The target is the polymorphic toxin type 50 domain-containing protein from Pectobacterium wasabiae.

Target sequence: MSTKIHDGAQGKHIPGHSNYVDGKSVINAKPQELLDNYHSGNINTTRVINDNKLKVDFGDVTGTHKDMNGTGTPTSWGIIHCGKNGAHIVPAIPDTL

Starting minibinder: MSLVEIKRILSRIVNRNVPIPEAVRRIRELLRESPRNARKALKAFVAWLPDQYNGDEYIKAVKKNFQKELKAQ

In silico complex, binder last:
Amino acid sequence: MSTKIHDGAQGKHIPGHSNYVDGKSVINAKPQELLDNYHSGNINTTRVINDNKLKVDFGDVTGTHKDMNGTGTPTSWGIIHCGKNGAHIVPAIPDTL
Amino acid sequence: MSLVEIKRILSRIVNRNVPIPEAVRRIRELLRESPRNARKALKAFVAWLPDQYNGDEYIKAVKKNFQKELKAQ
Repeated sequence: MSTKIHDGAQGKHIPGHSNYVDGKSVINAKPQELLDNYHSGNINTTRVINDNKLKVDFGDVTGTHKDMNGTGTPTSWGIIHCGKNGAHIVPAIPDTL
Repeated sequence: MSLVEIKRILSRIVNRNVPIPEAVRRIRELLRESPRNARKALKAFVAWLPDQYNGDEYIKAVKKNFQKELKAQ
């Protein structure tokens, strides 16, 4: 699992970033801080999807999950996507919802 | 079923990583129940997936299988 945020991939979810895609889920927390908290063991809830994809409850508001309709849901959950050039975090809703 | 409701169902399939056979059964049901809206939603969905999820193996499989269901008409 990567320890560095891939700026290009993460930027798709950051309003004001040159790569930002309008209508995507919006990250509100600092992505590198979220990733650092995960690697430090400060995070208690994780569902492993595969070797490169984890669903994590970060404990505080991470951002807003947006569905295909643009409906936003504030959430403390995110999916860490690990790629060869770094990771990015996409807000997600809990599986229980 | 409305277009908005179908899009919400499709979004939740990938958020929950629903197994492919179950996902395919669900979209076949939608296509039977609301053919016009389900086709419209599915076309939008396969276009939306690569921008939201960066093409991992699950996302690739969802796109491939859902495109196959669209072409099956």

All structures and binding outcomes here are computed predictions, and none has been tested by experiment.

The first candidate carries p.Val4Ser and p.Asp56Glu. In the starting binder, Val4 of helix 1 hydrogen-bonds through its backbone to target Asn69, and Asp56 of helix 4 forms a salt bridge with target Lys53. By the model, the candidate is less likely to bind, so the start remains the incumbent. No reliable pose emerges to show which replacement is responsible.

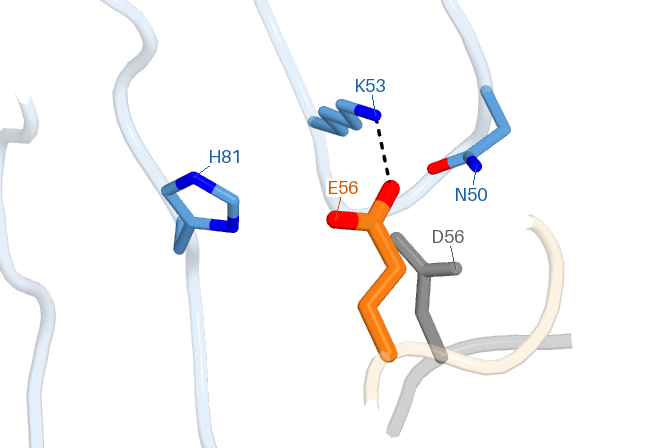
The p.Asp56Glu replacement, with the old side chain gray, the new one orange, and target Asn50, Lys53 and His81 blue. Only one of the repeated predictions is pictured each time, with dashes for its possible hydrogen bonds; the text goes by what most predictions agree on, which may be fewer bonds.

Next, p.Asp56Glu alone lengthens the acid paired with target Lys53. Binding is again less likely in the model, and the binder's placement is uncertain. Since the charge is kept, the extra methylene may fit poorly in this setting.

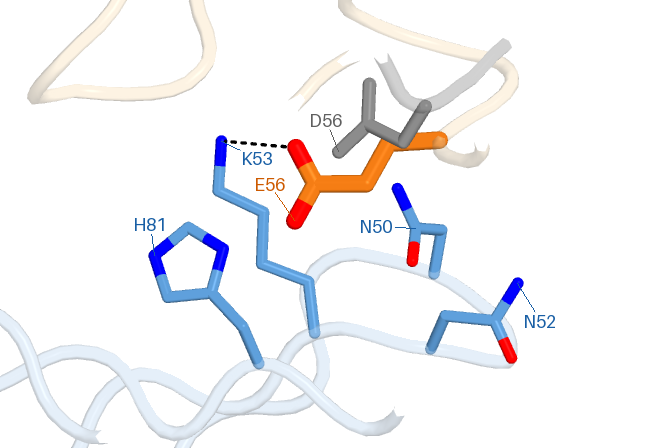
Binder p.Asp56Glu with target Asn50, Asn52, Lys53 and His81.

Another candidate combines p.Asn15Leu with p.Asp56Glu. Asn15, in helix 1, rests against target Ile93 and makes backbone-mediated hydrogen bonds with it and Lys55, while Asp56 pairs with target Lys53. The model finds this design far more likely to bind, and it becomes the incumbent with both replacements.

The binder shifts: Leu15 lies against target His65, and Glu56 only grazes Lys53. Binder Trp48 gains contact with target Asp67 and a hydrogen bond to the Lys66 backbone, and binder Asp51 trades a backbone hydrogen bond to target Lys24 for a salt bridge. Binder Ser11 and Gln52 lose target Asp67 and Ser25, respectively. Only Leu15 distinguishes this candidate from the previous one, suggesting that a nonpolar side chain here encourages a better seating.

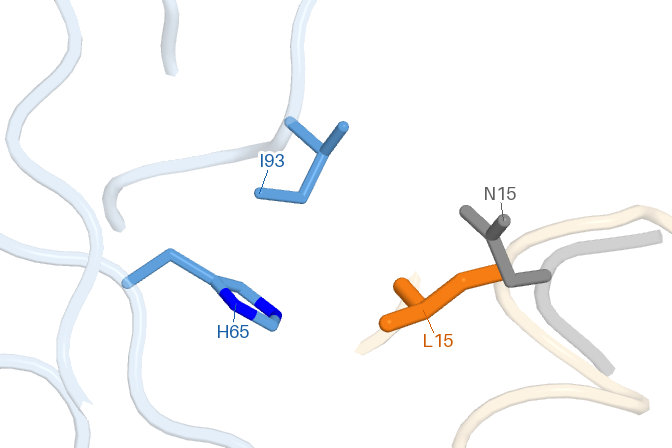
Binder p.Asn15Leu with target His65 and Ile93, the old binder overlaid on the new pose.

In helix 3, p.Pro50Asp replaces a proline that brushes target Lys53 and His81. Predicted binding becomes far less likely. There is no dependable pose to inspect, but proline's rigid ring may help shape the backbone leading into the next loop.

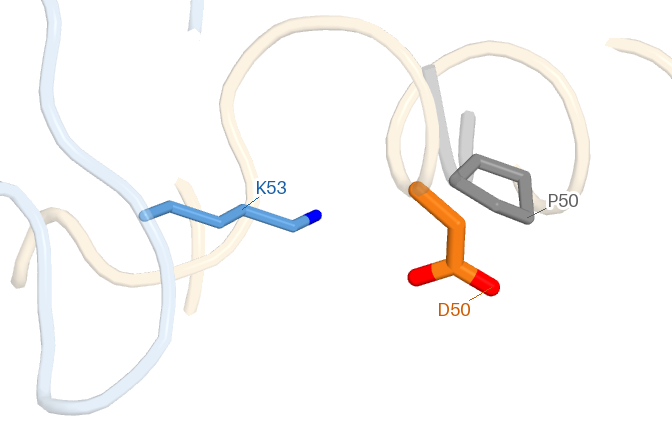
Binder p.Pro50Asp beside target Lys53.

The replacement p.Lys7Tyr changes a helix 1 residue lying against target Met68 and Asn69. This candidate is much less likely to bind, by the model, and has no trustworthy placement. A stiff aromatic ring may not fit where the flexible lysine does.

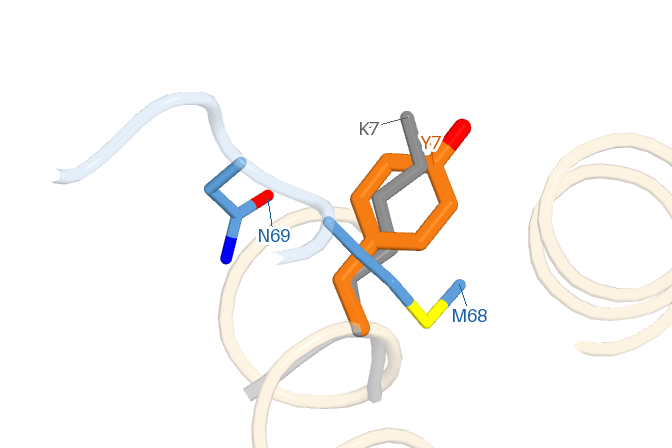
Binder p.Lys7Tyr overlaid on the earlier pose, with target Met68 and Asn69.

In the binder's loop, p.Tyr53Glu replaces a ring that rests on target Ile49 and Ile79. The model makes binding far more likely, and Glu53 joins the incumbent. It forms salt bridges with target Arg47 and Lys55 while keeping contact with Ile49, and binder Ser11 regains target Asp67. Pairing with these basic residues probably outweighs repulsion from the target's nearby Asp95.

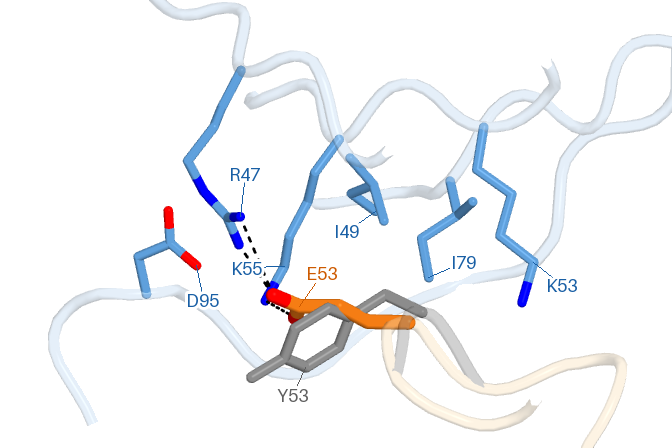
Binder p.Tyr53Glu among target Arg47, Ile49, Lys55, Ile79 and Asp95.

With p.Glu53Phe, a ring replaces the acid bridging target Arg47 and Lys55. The result is far less likely to bind in the model. Phe53 lies against target Arg47, Ile49, Lys55 and Ile79, but this packing apparently cannot make up for the lost charge pairing.

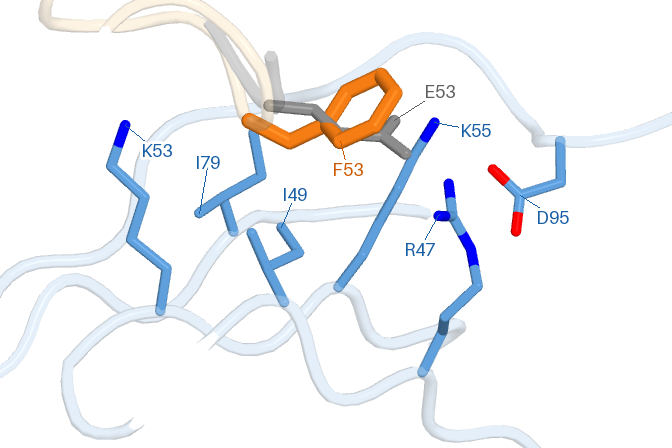
Binder p.Glu53Phe among target Arg47, Ile49, Lys55 and Ile79.

Helix 3 receives p.Ala41Arg and p.Asp51Leu together. Ala41 skims target Met68, while Asp51 pairs with target Lys24 and touches Val90. By the model, the likelihood of binding falls sharply. Arg41 still hardly reaches Met68, and Leu51 meets target Gly23 and holds Lys24 only by a backbone hydrogen bond. Also gone are the bond from binder Trp48 to target Lys66 and the salt bridge that the incumbent's Glu56 makes with target Lys53. These polar losses plausibly explain the drop, though neither replacement is isolated.

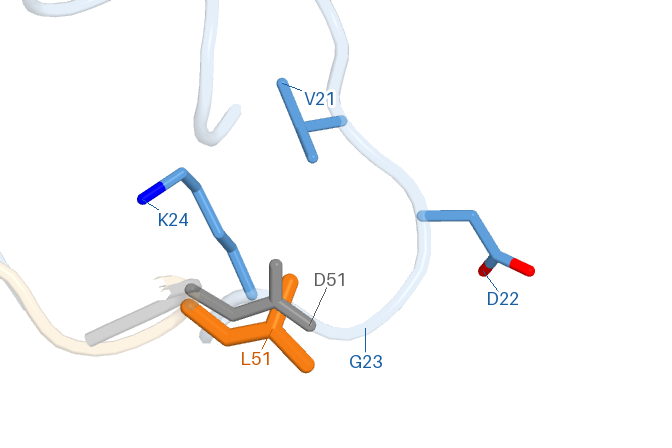
Binder p.Asp51Leu with target Gly23 and Lys24, the old binder overlaid on the new pose.

Back in helix 1, p.Leu10Trp enlarges a side chain resting on target Met68. The model rates it about as likely to bind, and the incumbent keeps Leu10. Trp10 makes only glancing contact with Met68, while binder Glu53 picks up target Ile79. The added bulk seems tolerated but unused.

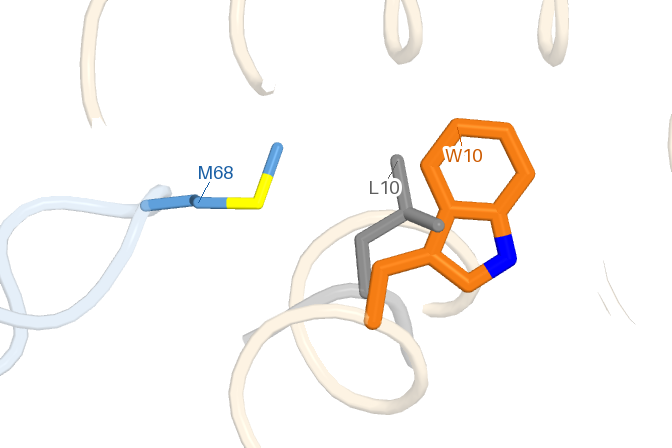
Binder p.Leu10Trp beside target Met68.

The pair p.Val4Lys and p.Asp51Glu alters the valine whose backbone bonds to target Asn69 and the acid contacting target Lys24 and Val90. Binding is predicted to be less likely. Lys4 keeps the backbone bond. Glu51 keeps the salt bridge and adds a hydrogen bond to target His13, but leaves Val90. With so much preserved, the contacts do not clearly explain the decline.

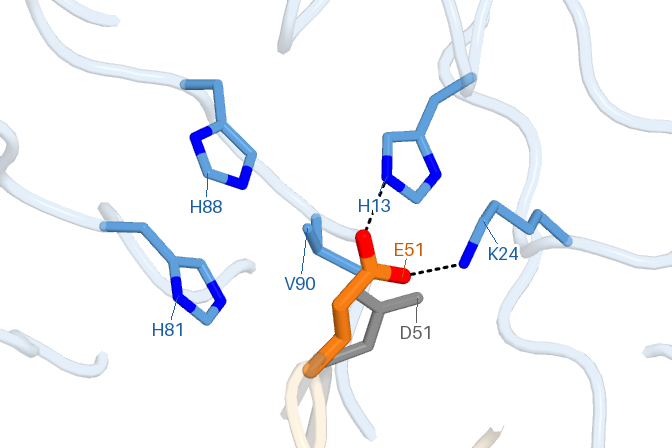
Binder p.Asp51Glu with target His13, Lys24 and Val90.

The replacement p.Glu56Asp restores the starting residue where the incumbent forms a salt bridge with target Lys53. The model judges this far less likely to bind and settles on no reliable pose. Aspartate was preferred in the starting design, so the best length appears to depend on context: the shifted binder may need glutamate's reach.

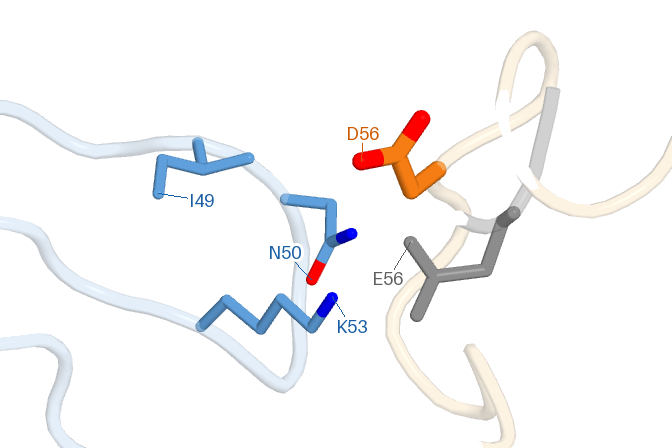
Binder p.Glu56Asp overlaid on the earlier pose, with target Ile49, Asn50 and Lys53.

Next, p.Glu53Arg reverses the charge paired with target Arg47 and Lys55. Modeled binding is much less likely. Arg53 still touches target Ile49 but brings positive charge close to both basic residues, probably turning attraction into repulsion.

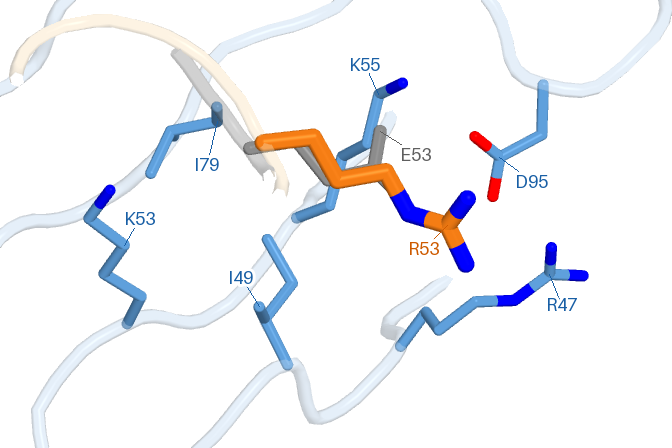
Binder p.Glu53Arg among target Arg47, Ile49, Lys55 and Asp95.

A further candidate carries p.Leu10Lys and p.Gln52Asn. Leu10 contacts target Met68, and the loop's Gln52 hydrogen-bonds to target His65 and, through its backbone, Lys53. This combination is far less likely to bind, by the model. Lys10 still meets Met68, and Asn52 keeps the backbone bond but loses His65, perhaps because it is shorter. Binder Glu56 gains packing against target Lys53, but binder Val4, Lys7 and Ser11 lose target Asn69, Met68 and Asp67, respectively. Helix 1 seems to loosen, and either replacement could contribute.

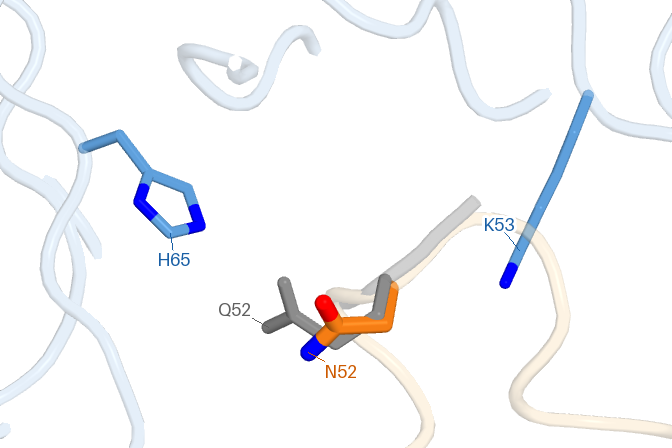
Binder p.Gln52Asn with target Lys53 and His65.

The replacements p.Ser11Arg and p.Gln52Asp come together. Ser11 touches target Asp67 and hydrogen-bonds to the Met68 backbone, while Gln52 bonds to target His65 and Lys53. The predicted chance of binding drops steeply, leaving no credible pose. Arginine may crowd the serine's site, or aspartate may fall short of His65.

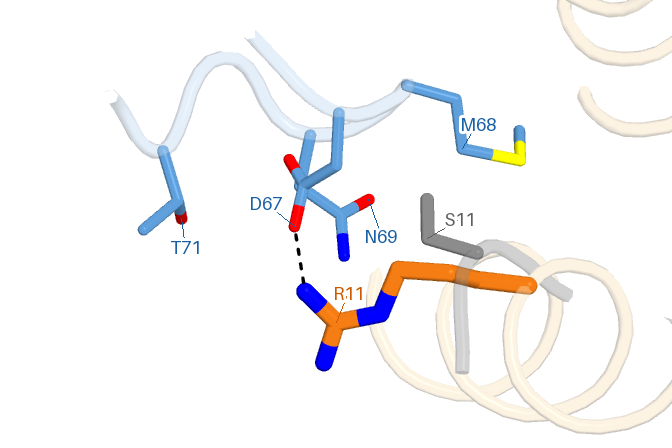
Binder p.Ser11Arg with target Asp67, Met68, Asn69 and Thr71.

Then p.Phe45Tyr and p.Glu53Trp change a helix 3 ring resting on target Met68 and the acid bridging target Arg47 and Lys55. The model considers the candidate far less likely to bind and cannot place it with confidence. Losing the acid would fit the other results at position 53, although the new hydroxyl at 45 may also matter.

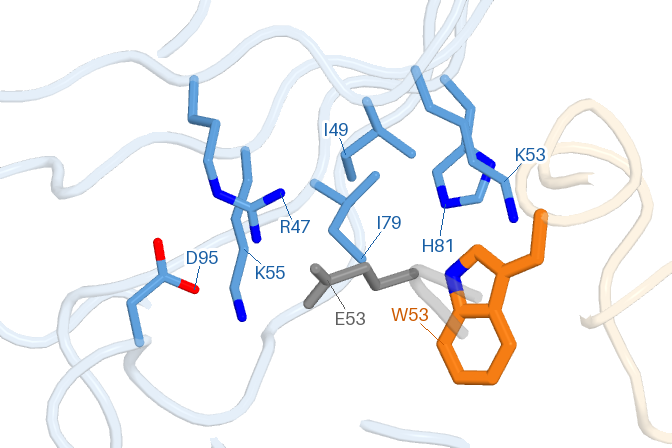
Binder p.Glu53Trp overlaid on the earlier pose, with target Arg47, Ile49, Lys55 and Ile79.

With p.Leu15Ala and p.Glu53Gly, the leucine against target His65 is trimmed and the side chain paired with target Arg47 and Lys55 is removed. Binding is less likely, by the model. Ala15 just brushes target Ile93, Gly53 scarcely meets target Ile49, Lys53 and Ile79, and binder Glu56 loses its salt bridge. Reduced packing and charge pairing probably both count, but the contacts do not explain why this costs less than the other replacements of Glu53.

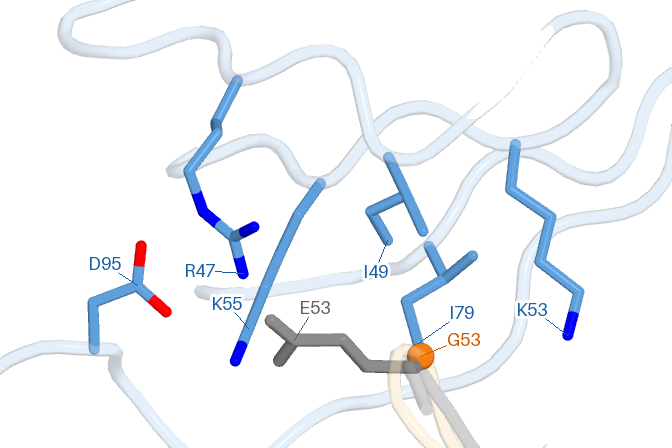
Binder p.Glu53Gly among target Arg47, Ile49, Lys53, Lys55 and Ile79.

The replacement p.Val4Ile adds a carbon to the residue whose backbone bonds to target Asn69. The modeled likelihood of binding is essentially unchanged, and Val4 stays. Ile4 makes the same bond, as expected of a contact that does not use the side chain.

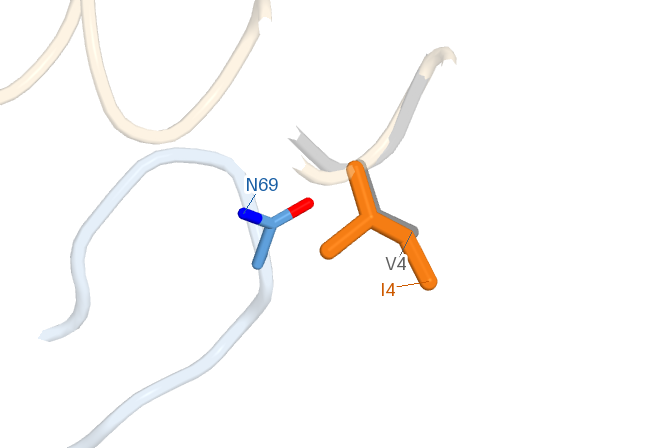
Binder p.Val4Ile beside target Asn69.

Another candidate joins p.Ser11Ala and p.Asp51His. Ser11 contacts target Asp67 and the Met68 backbone, and Asp51 contacts target Lys24 and Val90. In the model it is far less likely to bind, and its pose is unresolved. Alanine lacks the hydrogen-bonding hydroxyl and histidine lacks the negative charge, so either loss could be responsible.

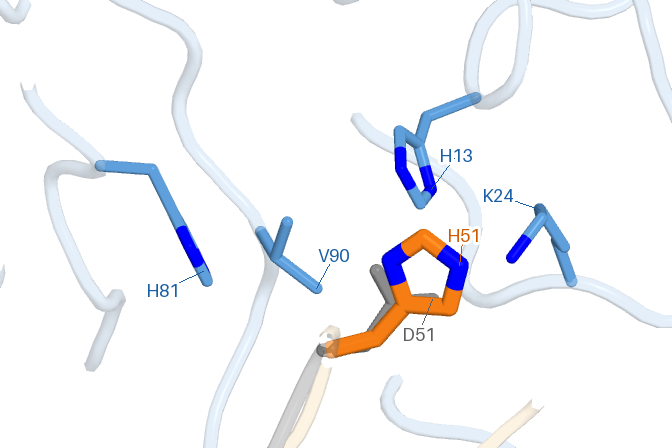
Binder p.Asp51His overlaid on the earlier pose, with target His13, Lys24, His81 and Val90.

The best design overall carries p.Asn15Leu, p.Tyr53Glu and p.Asp56Glu. By the model it is far more likely to bind than the start, and its interface is confidently predicted.

Final sequence: MSLVEIKRILSRIVLRNVPIPEAVRRIRELLRESPRNARKALKAFVAWLPDQENGEEYIKAVKKNFQKELKAQ

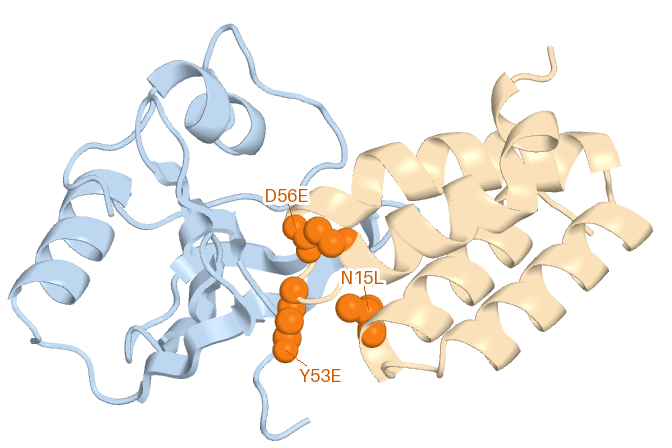
The whole final complex, with the target pale blue, the binder pale orange, and side chains that differ from the start as orange spheres.

Against this target, the predictions favor binder acids facing the target's basic residues: Glu53 with Arg47 and Lys55, Glu56 with Lys53, and Asp51 with Lys24. They also favor nonpolar Leu15 against target His65, and glutamate's advantage at 56 appears only with that leucine present. Around target Asp67 and Met68, the interface rests on the binder's flexible Lys7, small polar Ser11 and hydrophobic Leu10, Phe45 and Trp48. Binder Pro50 is worth keeping, as is the long amide of Gln52 that reaches target His65. The preferences at positions 11, 45, 51 and 52 come only from paired replacements, and Trp48 is supported by its contacts alone.

Isoleucine at 4 and tryptophan at 10 are tolerated without predicted gain. The model disfavors an aromatic or basic residue at 53, tyrosine at 7, aspartate at 50, and shortening the acid at 56 once Leu15 and Glu53 are in place.